Engineer: A tryptophan on a strand stands out at this site, among tyrosines and a run of arginines. The target is a bacterial PadR-family transcriptional regulator: MFMPYMKSHRATLDRELKKGSAELLVLSLLEGRPRHGYEISQMIELRSEGAVRFNVASFYPLLYRLEKRGWIVGRWVEKAGQRRRRYYRLTAQGKQTLKEQQSTWLQFVAAMQRITGLRHA

Our first baseline is this 65-residue minibinder: SREARRVRRYARKARAIARRLESGTLGSAREEDPALYKLQFLRRFLKRRLGPDHPLVRRLTRRLR

Predicted complex (target, then binder):
Amino acid sequence: MFMPYMKSHRATLDRELKKGSAELLVLSLLEGRPRHGYEISQMIELRSEGAVRFNVASFYPLLYRLEKRGWIVGRWVEKAGQRRRRYYRLTAQGKQTLKEQQSTWLQFVAAMQRITGLRHA
Amino acid sequence: SREARRVRRYARKARAIARRLESGTLGSAREEDPALYKLQFLRRFLKRRLGPDHPLVRRLTRRLR
Repeated sequence: MFMPYMKSHRATLDRELKKGSAELLVLSLLEGRPRHGYEISQMIELRSEGAVRFNVASFYPLLYRLEKRGWIVGRWVEKAGQRRRRYYRLTAQGKQTLKEQQSTWLQFVAAMQRITGLRHA
Repeated sequence: SREARRVRRYARKARAIARRLESGTLGSAREEDPALYKLQFLRRFLKRRLGPDHPLVRRLTRRLR
């Protein structure tokens, strides 16, 4: 019996996991202070040692989606001698969502460790 | 070569974005922010390939202050 092509199921699951991870990453980096979009993406790339990178085509739709949901809000900031940039900050709803996503992620990691037997260093 | 063509393509794209930002053709700050993001990416690529002293890289650095 030939199994149907499974790519669509795995692509859907991978997409949902990547999407949820990306949202958590952005919200986490905004917890301490407002940041503009390029700064956020650079921090993600740096702190992941290159494992997670965004181009503008994927990153700005993510920011717009978070803003549309009311989890972040952008404000235009102009500094002397520099072009104005949109700085994002967490809203009250965004802070609550961040706490929930952190908790869910920690529970997921703990479950994965129990199932796989893997230990972190 | 493919690398040389890619560098030329990215340079053309960076120049086009820079011209639109300089001329105000983008029209709004909301359009400017993604354009600046893309220009930062292109500048980083071009700096690595052409060096920090290349005239285009220096121009982009000024525009992205």

Analyst: Every gain, loss or lack of change I describe is a computational estimate rather than a measurement, as is every structure. Each mutant is made from the baseline, the best design so far, and compared with it.

Engineer: Tell me whether A29F with D33F affects binding.

Analyst: It seems to: predicted binding weakens. In the binder's second helix, A29 rests against target W76, while D33 hydrogen-bonds to target Y60 and the backbone of R86. The mutant has no reliable placement. Crowding or lost hydrogen bonds could be responsible, but neither substitution is isolated.

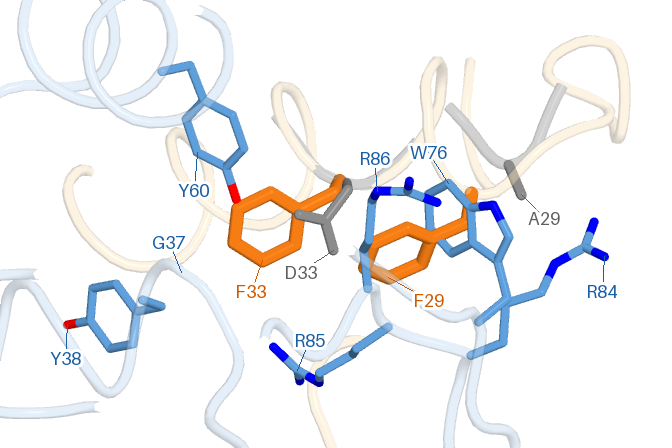
A29F and D33F near target Y60, W76 and R86, with old side chains gray, new ones orange and target residues blue. Each close-up shows one of several predicted models, with close polar atoms joined by dashes; the discussion ignores those that don't recur across predictions.

Engineer: Indicate whether L36R with K38R raises, lowers or preserves binding.

Analyst: Lowers it, as modelled. On the same helix, L36 lies against target R83 and K38 grazes target V56. The new contacts are uncertain, though a positive charge beside R83 may be repelled.

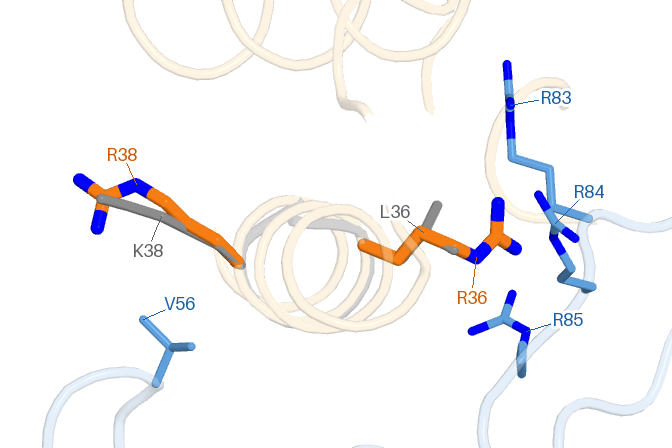
L36R and K38R with target V56, R83, R84 and R85.

Engineer: Is binding preserved, improved or reduced following Y37M?

Analyst: Reduced, in the prediction. Binder Y37 nestles among target G37, Y38, S41, N55, V56, F59 and Y60, hydrogen-bonding to S41 and the F54 backbone. The mutant cannot be placed with confidence; flexible methionine probably fills this pocket less well than a flat ring.

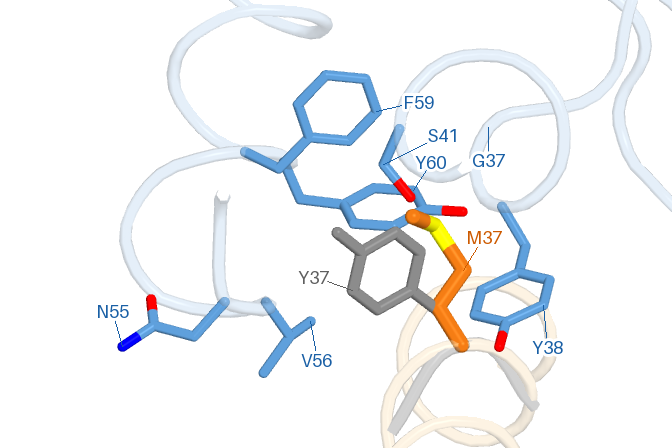
Y37M among target G37, Y38, S41, V56, F59 and Y60.

Engineer: R30L: keep or toss, binding-wise?

Analyst: Either. Predicted binding is about the same, so the baseline retains R30. Leucine replaces a like-charge encounter between the second helix and target R86 with a packing contact, to no evident benefit.

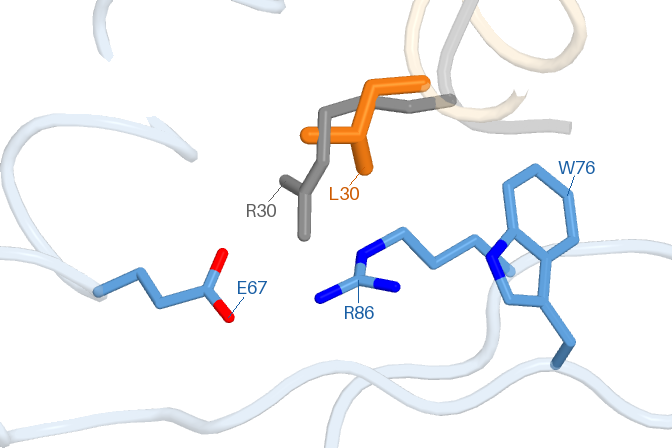
R30L with target E67, W76 and R86.

Engineer: Tell me if L21R compromises binding.

Analyst: Yes, it is predicted to. L21, in the binder's first helix, only brushes target R83, and the mutant's position is unresolved. So slight a contact explains little; the leucine may support the binder's own fold.

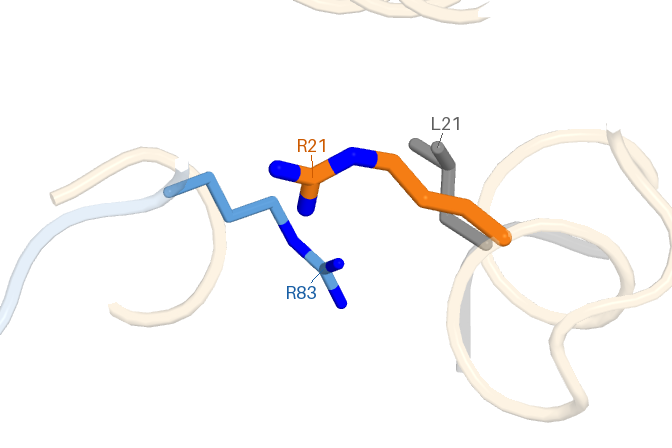
L21R beside target R83.

Engineer: Should Q40R be considered a downgrade from the baseline?

Analyst: Yes, a predicted downgrade. Q40, in the second helix, leans on target Y38. No dependable arrangement emerges with arginine, whose charge may be unwelcome near target R85.

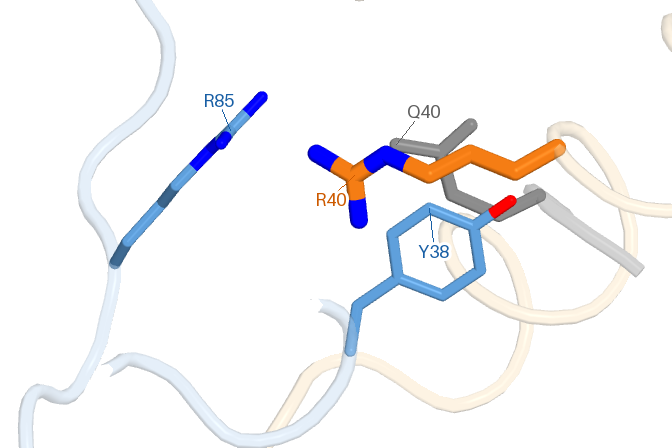
Q40R with target Y38 and R85.

Engineer: Does K38W affect how the binder binds?

Analyst: It seems to: modelled binding weakens. The lysine just reaches target V56, and the tryptophan's contacts are uncertain. A bulky ring may not suit this edge of the interface.

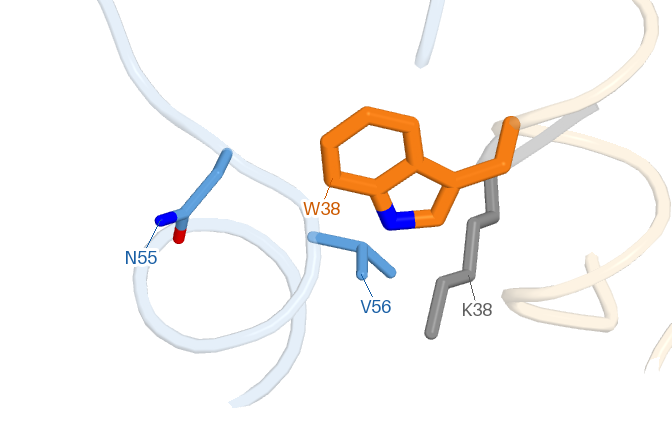
K38W near target N55 and V56.

Engineer: Does R30E raise, lower or preserve binding?

Analyst: Lowers it, by prediction. Reversing the charge beside target R86 looks attractive, yet no convincing complex results. Since leucine there is neutral, repulsion from R86 is apparently not the limiting problem. The contacts leave this loss unexplained.

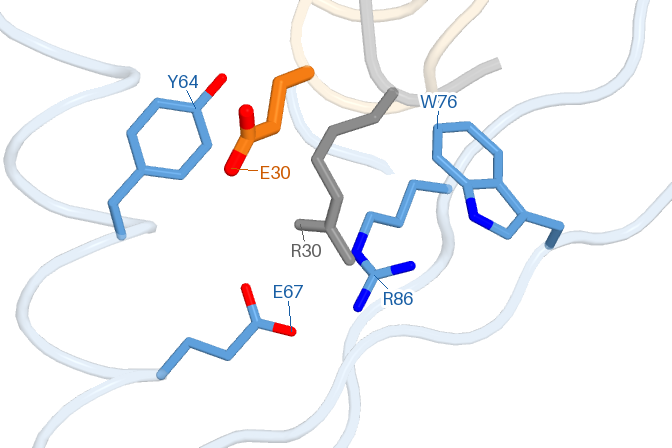
R30E with target Y64, E67, W76 and R86.

Engineer: Following A29D, is binding preserved, improved or reduced?

Analyst: Reduced, as computed, with the binder's placement in doubt. Alanine offers target W76 a small nonpolar surface, whereas aspartate would probably pay to shed water against that ring.

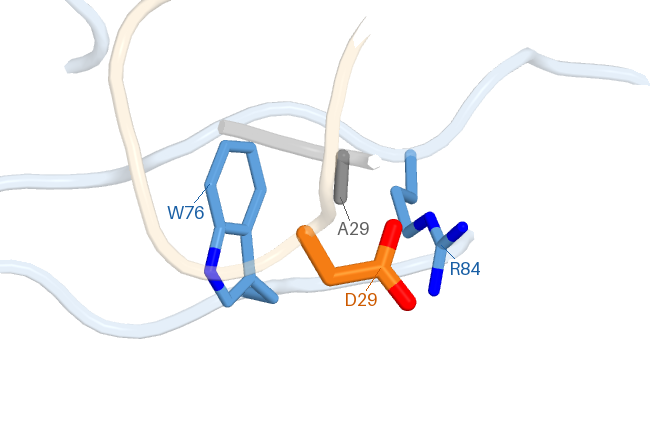
A29D near target W76 and R84.

Engineer: Y37F with F41E: keep or toss?

Analyst: Keep; predicted binding improves greatly, and this becomes the baseline. Binder F37 keeps the tyrosine's pocket contacts without its hydrogen bonds. One turn along, F41 only skims target Y38, whereas E41 meets target N55 and hydrogen-bonds to the V56 backbone.

Elsewhere, binder E32 gains contact with target W76, and binder D33 trades its bond to the target's R86 backbone for one to Y88. The pocket may need the ring more than the hydroxyl, and glutamate may add a polar anchor, but the credit belongs to the pair.

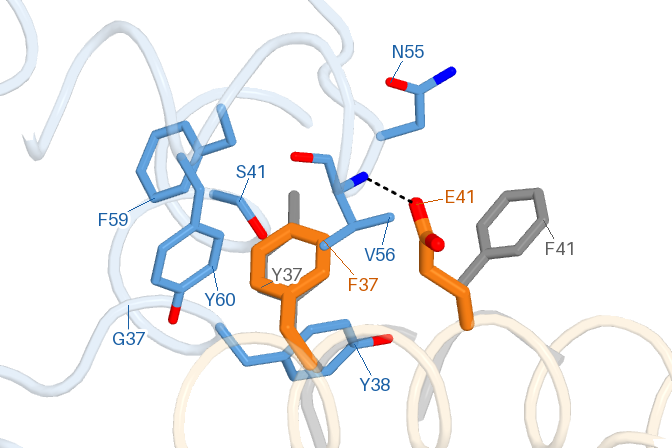
Y37F and F41E among target Y38, S41, N55, V56, F59 and Y60.

Engineer: Tell me if P34A compromises binding.

Analyst: Yes, modelled binding is compromised. Either residue at this second-helix position touches target Y60, and binder R30 even gains contact with target Y64, so contacts don't account for it. Proline's rigidity may help shape the backbone.

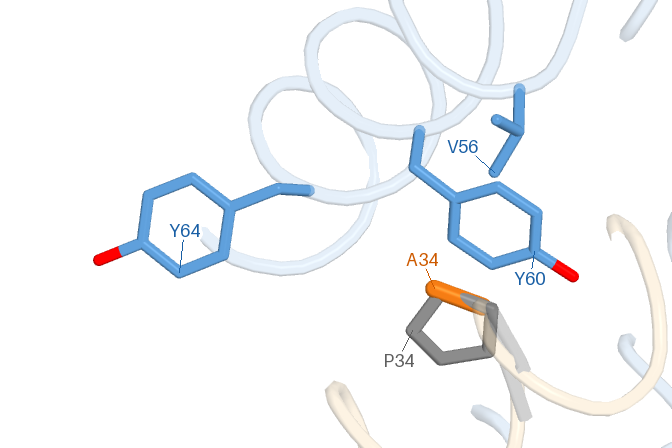
P34A with target V56, Y60 and Y64.

Engineer: Would F37V count as a downgrade from the baseline?

Analyst: Yes, a large predicted downgrade, with no trustworthy bound arrangement. Phenylalanine reaches into the pocket lined by target Y38, V56, F59 and Y60. Valine is probably too short and, like methionine, lacks an aromatic face.

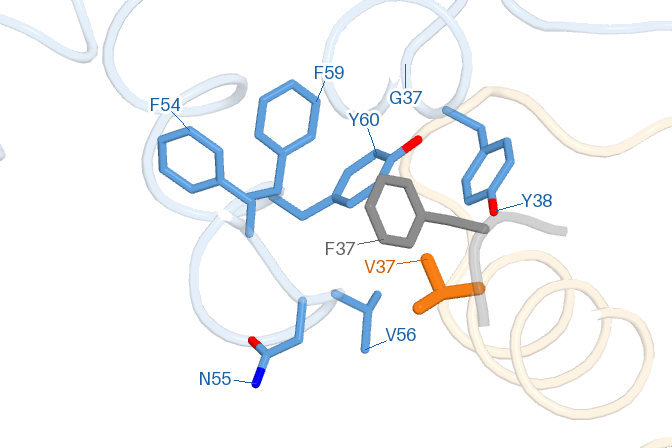
F37V among target Y38, F54, V56, F59 and Y60.

Engineer: Tell me whether D33L with R65K affects binding.

Analyst: It seems to: computed binding weakens sharply, and the new contacts are unresolved. Binder D33 hydrogen-bonds to target Y60 and Y88, which leucine's side chain cannot do. The binder's terminal R65 bonds backbone to backbone with target R83, which lysine could still do. That makes D33L the likelier cause, without isolating it.

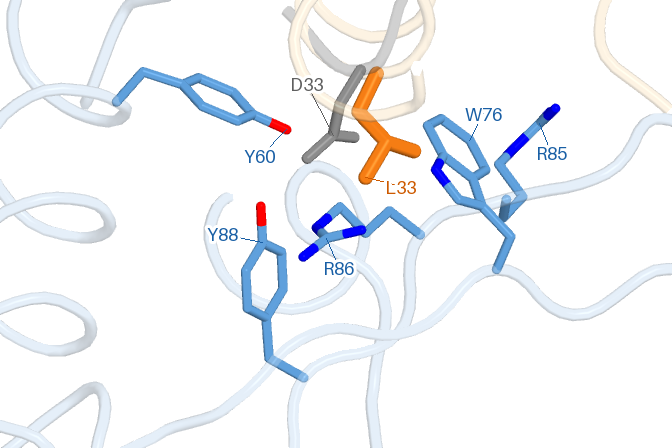
D33L with target Y60, W76, R86 and Y88.

Engineer: Indicate whether R63V raises, lowers or preserves binding.

Analyst: Raises it, in the prediction, so V63 joins the baseline. This third-helix position hydrogen-bonds through its backbone to target R83 both before and after. The contacts give no reason for the gain, but removing positive charge near the target's arginines may help.

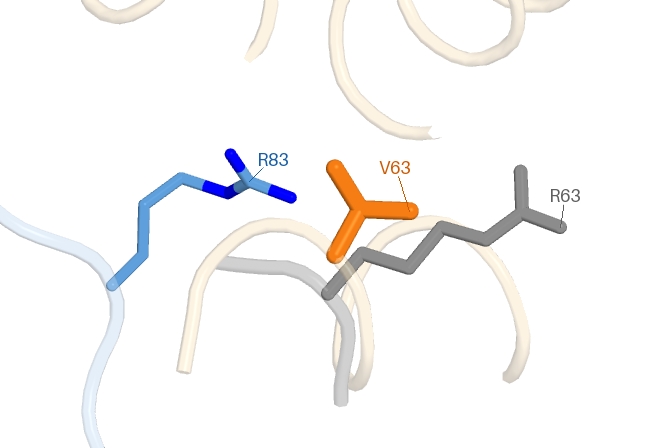
R63V beside target R83.

Engineer: On this baseline, is binding preserved, improved or reduced following P34A?

Analyst: Greatly reduced, as modelled. Proline sits against target Y60, and this time the alanine mutant cannot be reliably positioned. Losses in both backgrounds suggest that proline's shape matters.

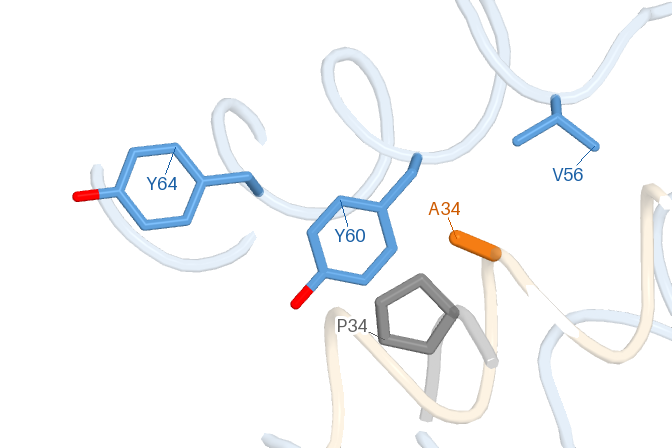
P34A near target V56, Y60 and Y64.

Engineer: L21Q: keep or toss, binding-wise?

Analyst: Toss; predicted binding worsens greatly, leaving the complex ill defined. Leucine's contact with target R83 is marginal, and uncharged glutamine loses as arginine does. Repulsion alone cannot explain both, but a nonpolar role within the binder could.

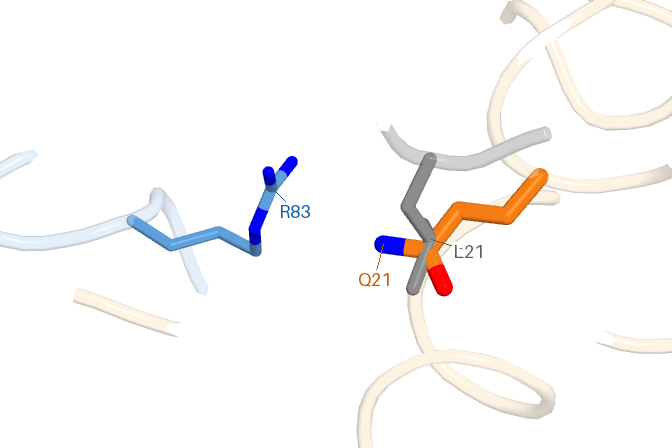
L21Q beside target R83.

Engineer: Tell me if Q40E compromises binding.

Analyst: It doesn't; it is predicted to strengthen it, and E40 enters the baseline. Glutamate keeps the contact with target Y38 and adds a salt bridge to target R85, while binder L36 gains contact with target W76. Charge matching would explain both this gain and the loss with Q40R.

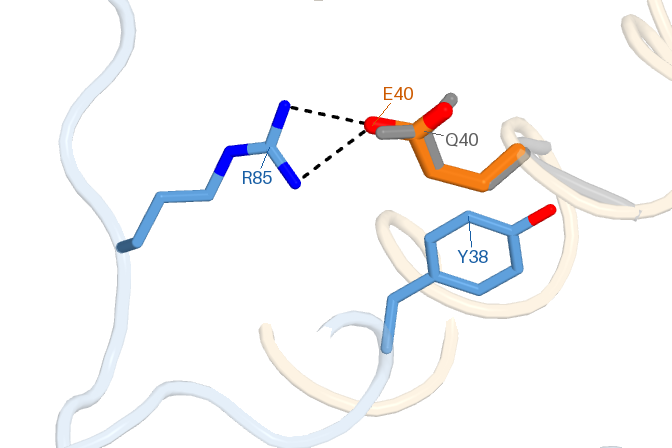
Q40E with target Y38 and R85.

Engineer: Which design is best overall?

Analyst: The one carrying Y37F, Q40E, F41E and R63V, which has a confidently modelled interface and is predicted to bind far better than the start: SREARRVRRYARKARAIARRLESGTLGSAREEDPALFKLEELRRFLKRRLGPDHPLVRRLTRVLR

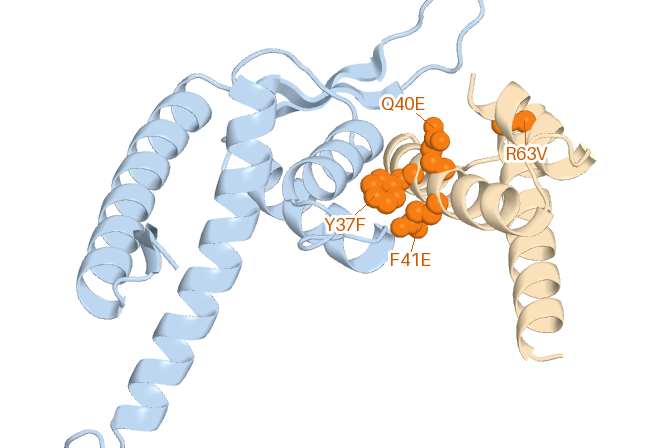
The final complex, with the target pale blue, the binder pale orange and the side chains changed by Y37F, Q40E, F41E and R63V as orange spheres.

Engineer: What does this target want from a binder?

Analyst: The predictions favor an interface carried by the binder's second helix. Position 37 takes an aromatic ring for the pocket around target Y38, F59 and Y60, best as phenylalanine paired with binder E41, which bonds to the target's V56 backbone. They also favor small, nonpolar A29 against target W76, D33 bonding to target Y60 and Y88, and P34 against target Y60.

Charges work best with specific partners: binder E40 pairs with target R85, binder E32 with target R84, and binder R44 with target E45, though positions 32 and 44 are never varied. The third helix adds backbone hydrogen bonds to target R83 and R85, with valine preferred over arginine at binder position 63.

In the binder, the predictions argue against adding positive charge near the target's arginine run, removing the ring at 37, replacing P34, putting tryptophan at 38 or making L21 polar. Nor do they favor acids everywhere: at 29 and 30, an acidic side chain lowers expected binding.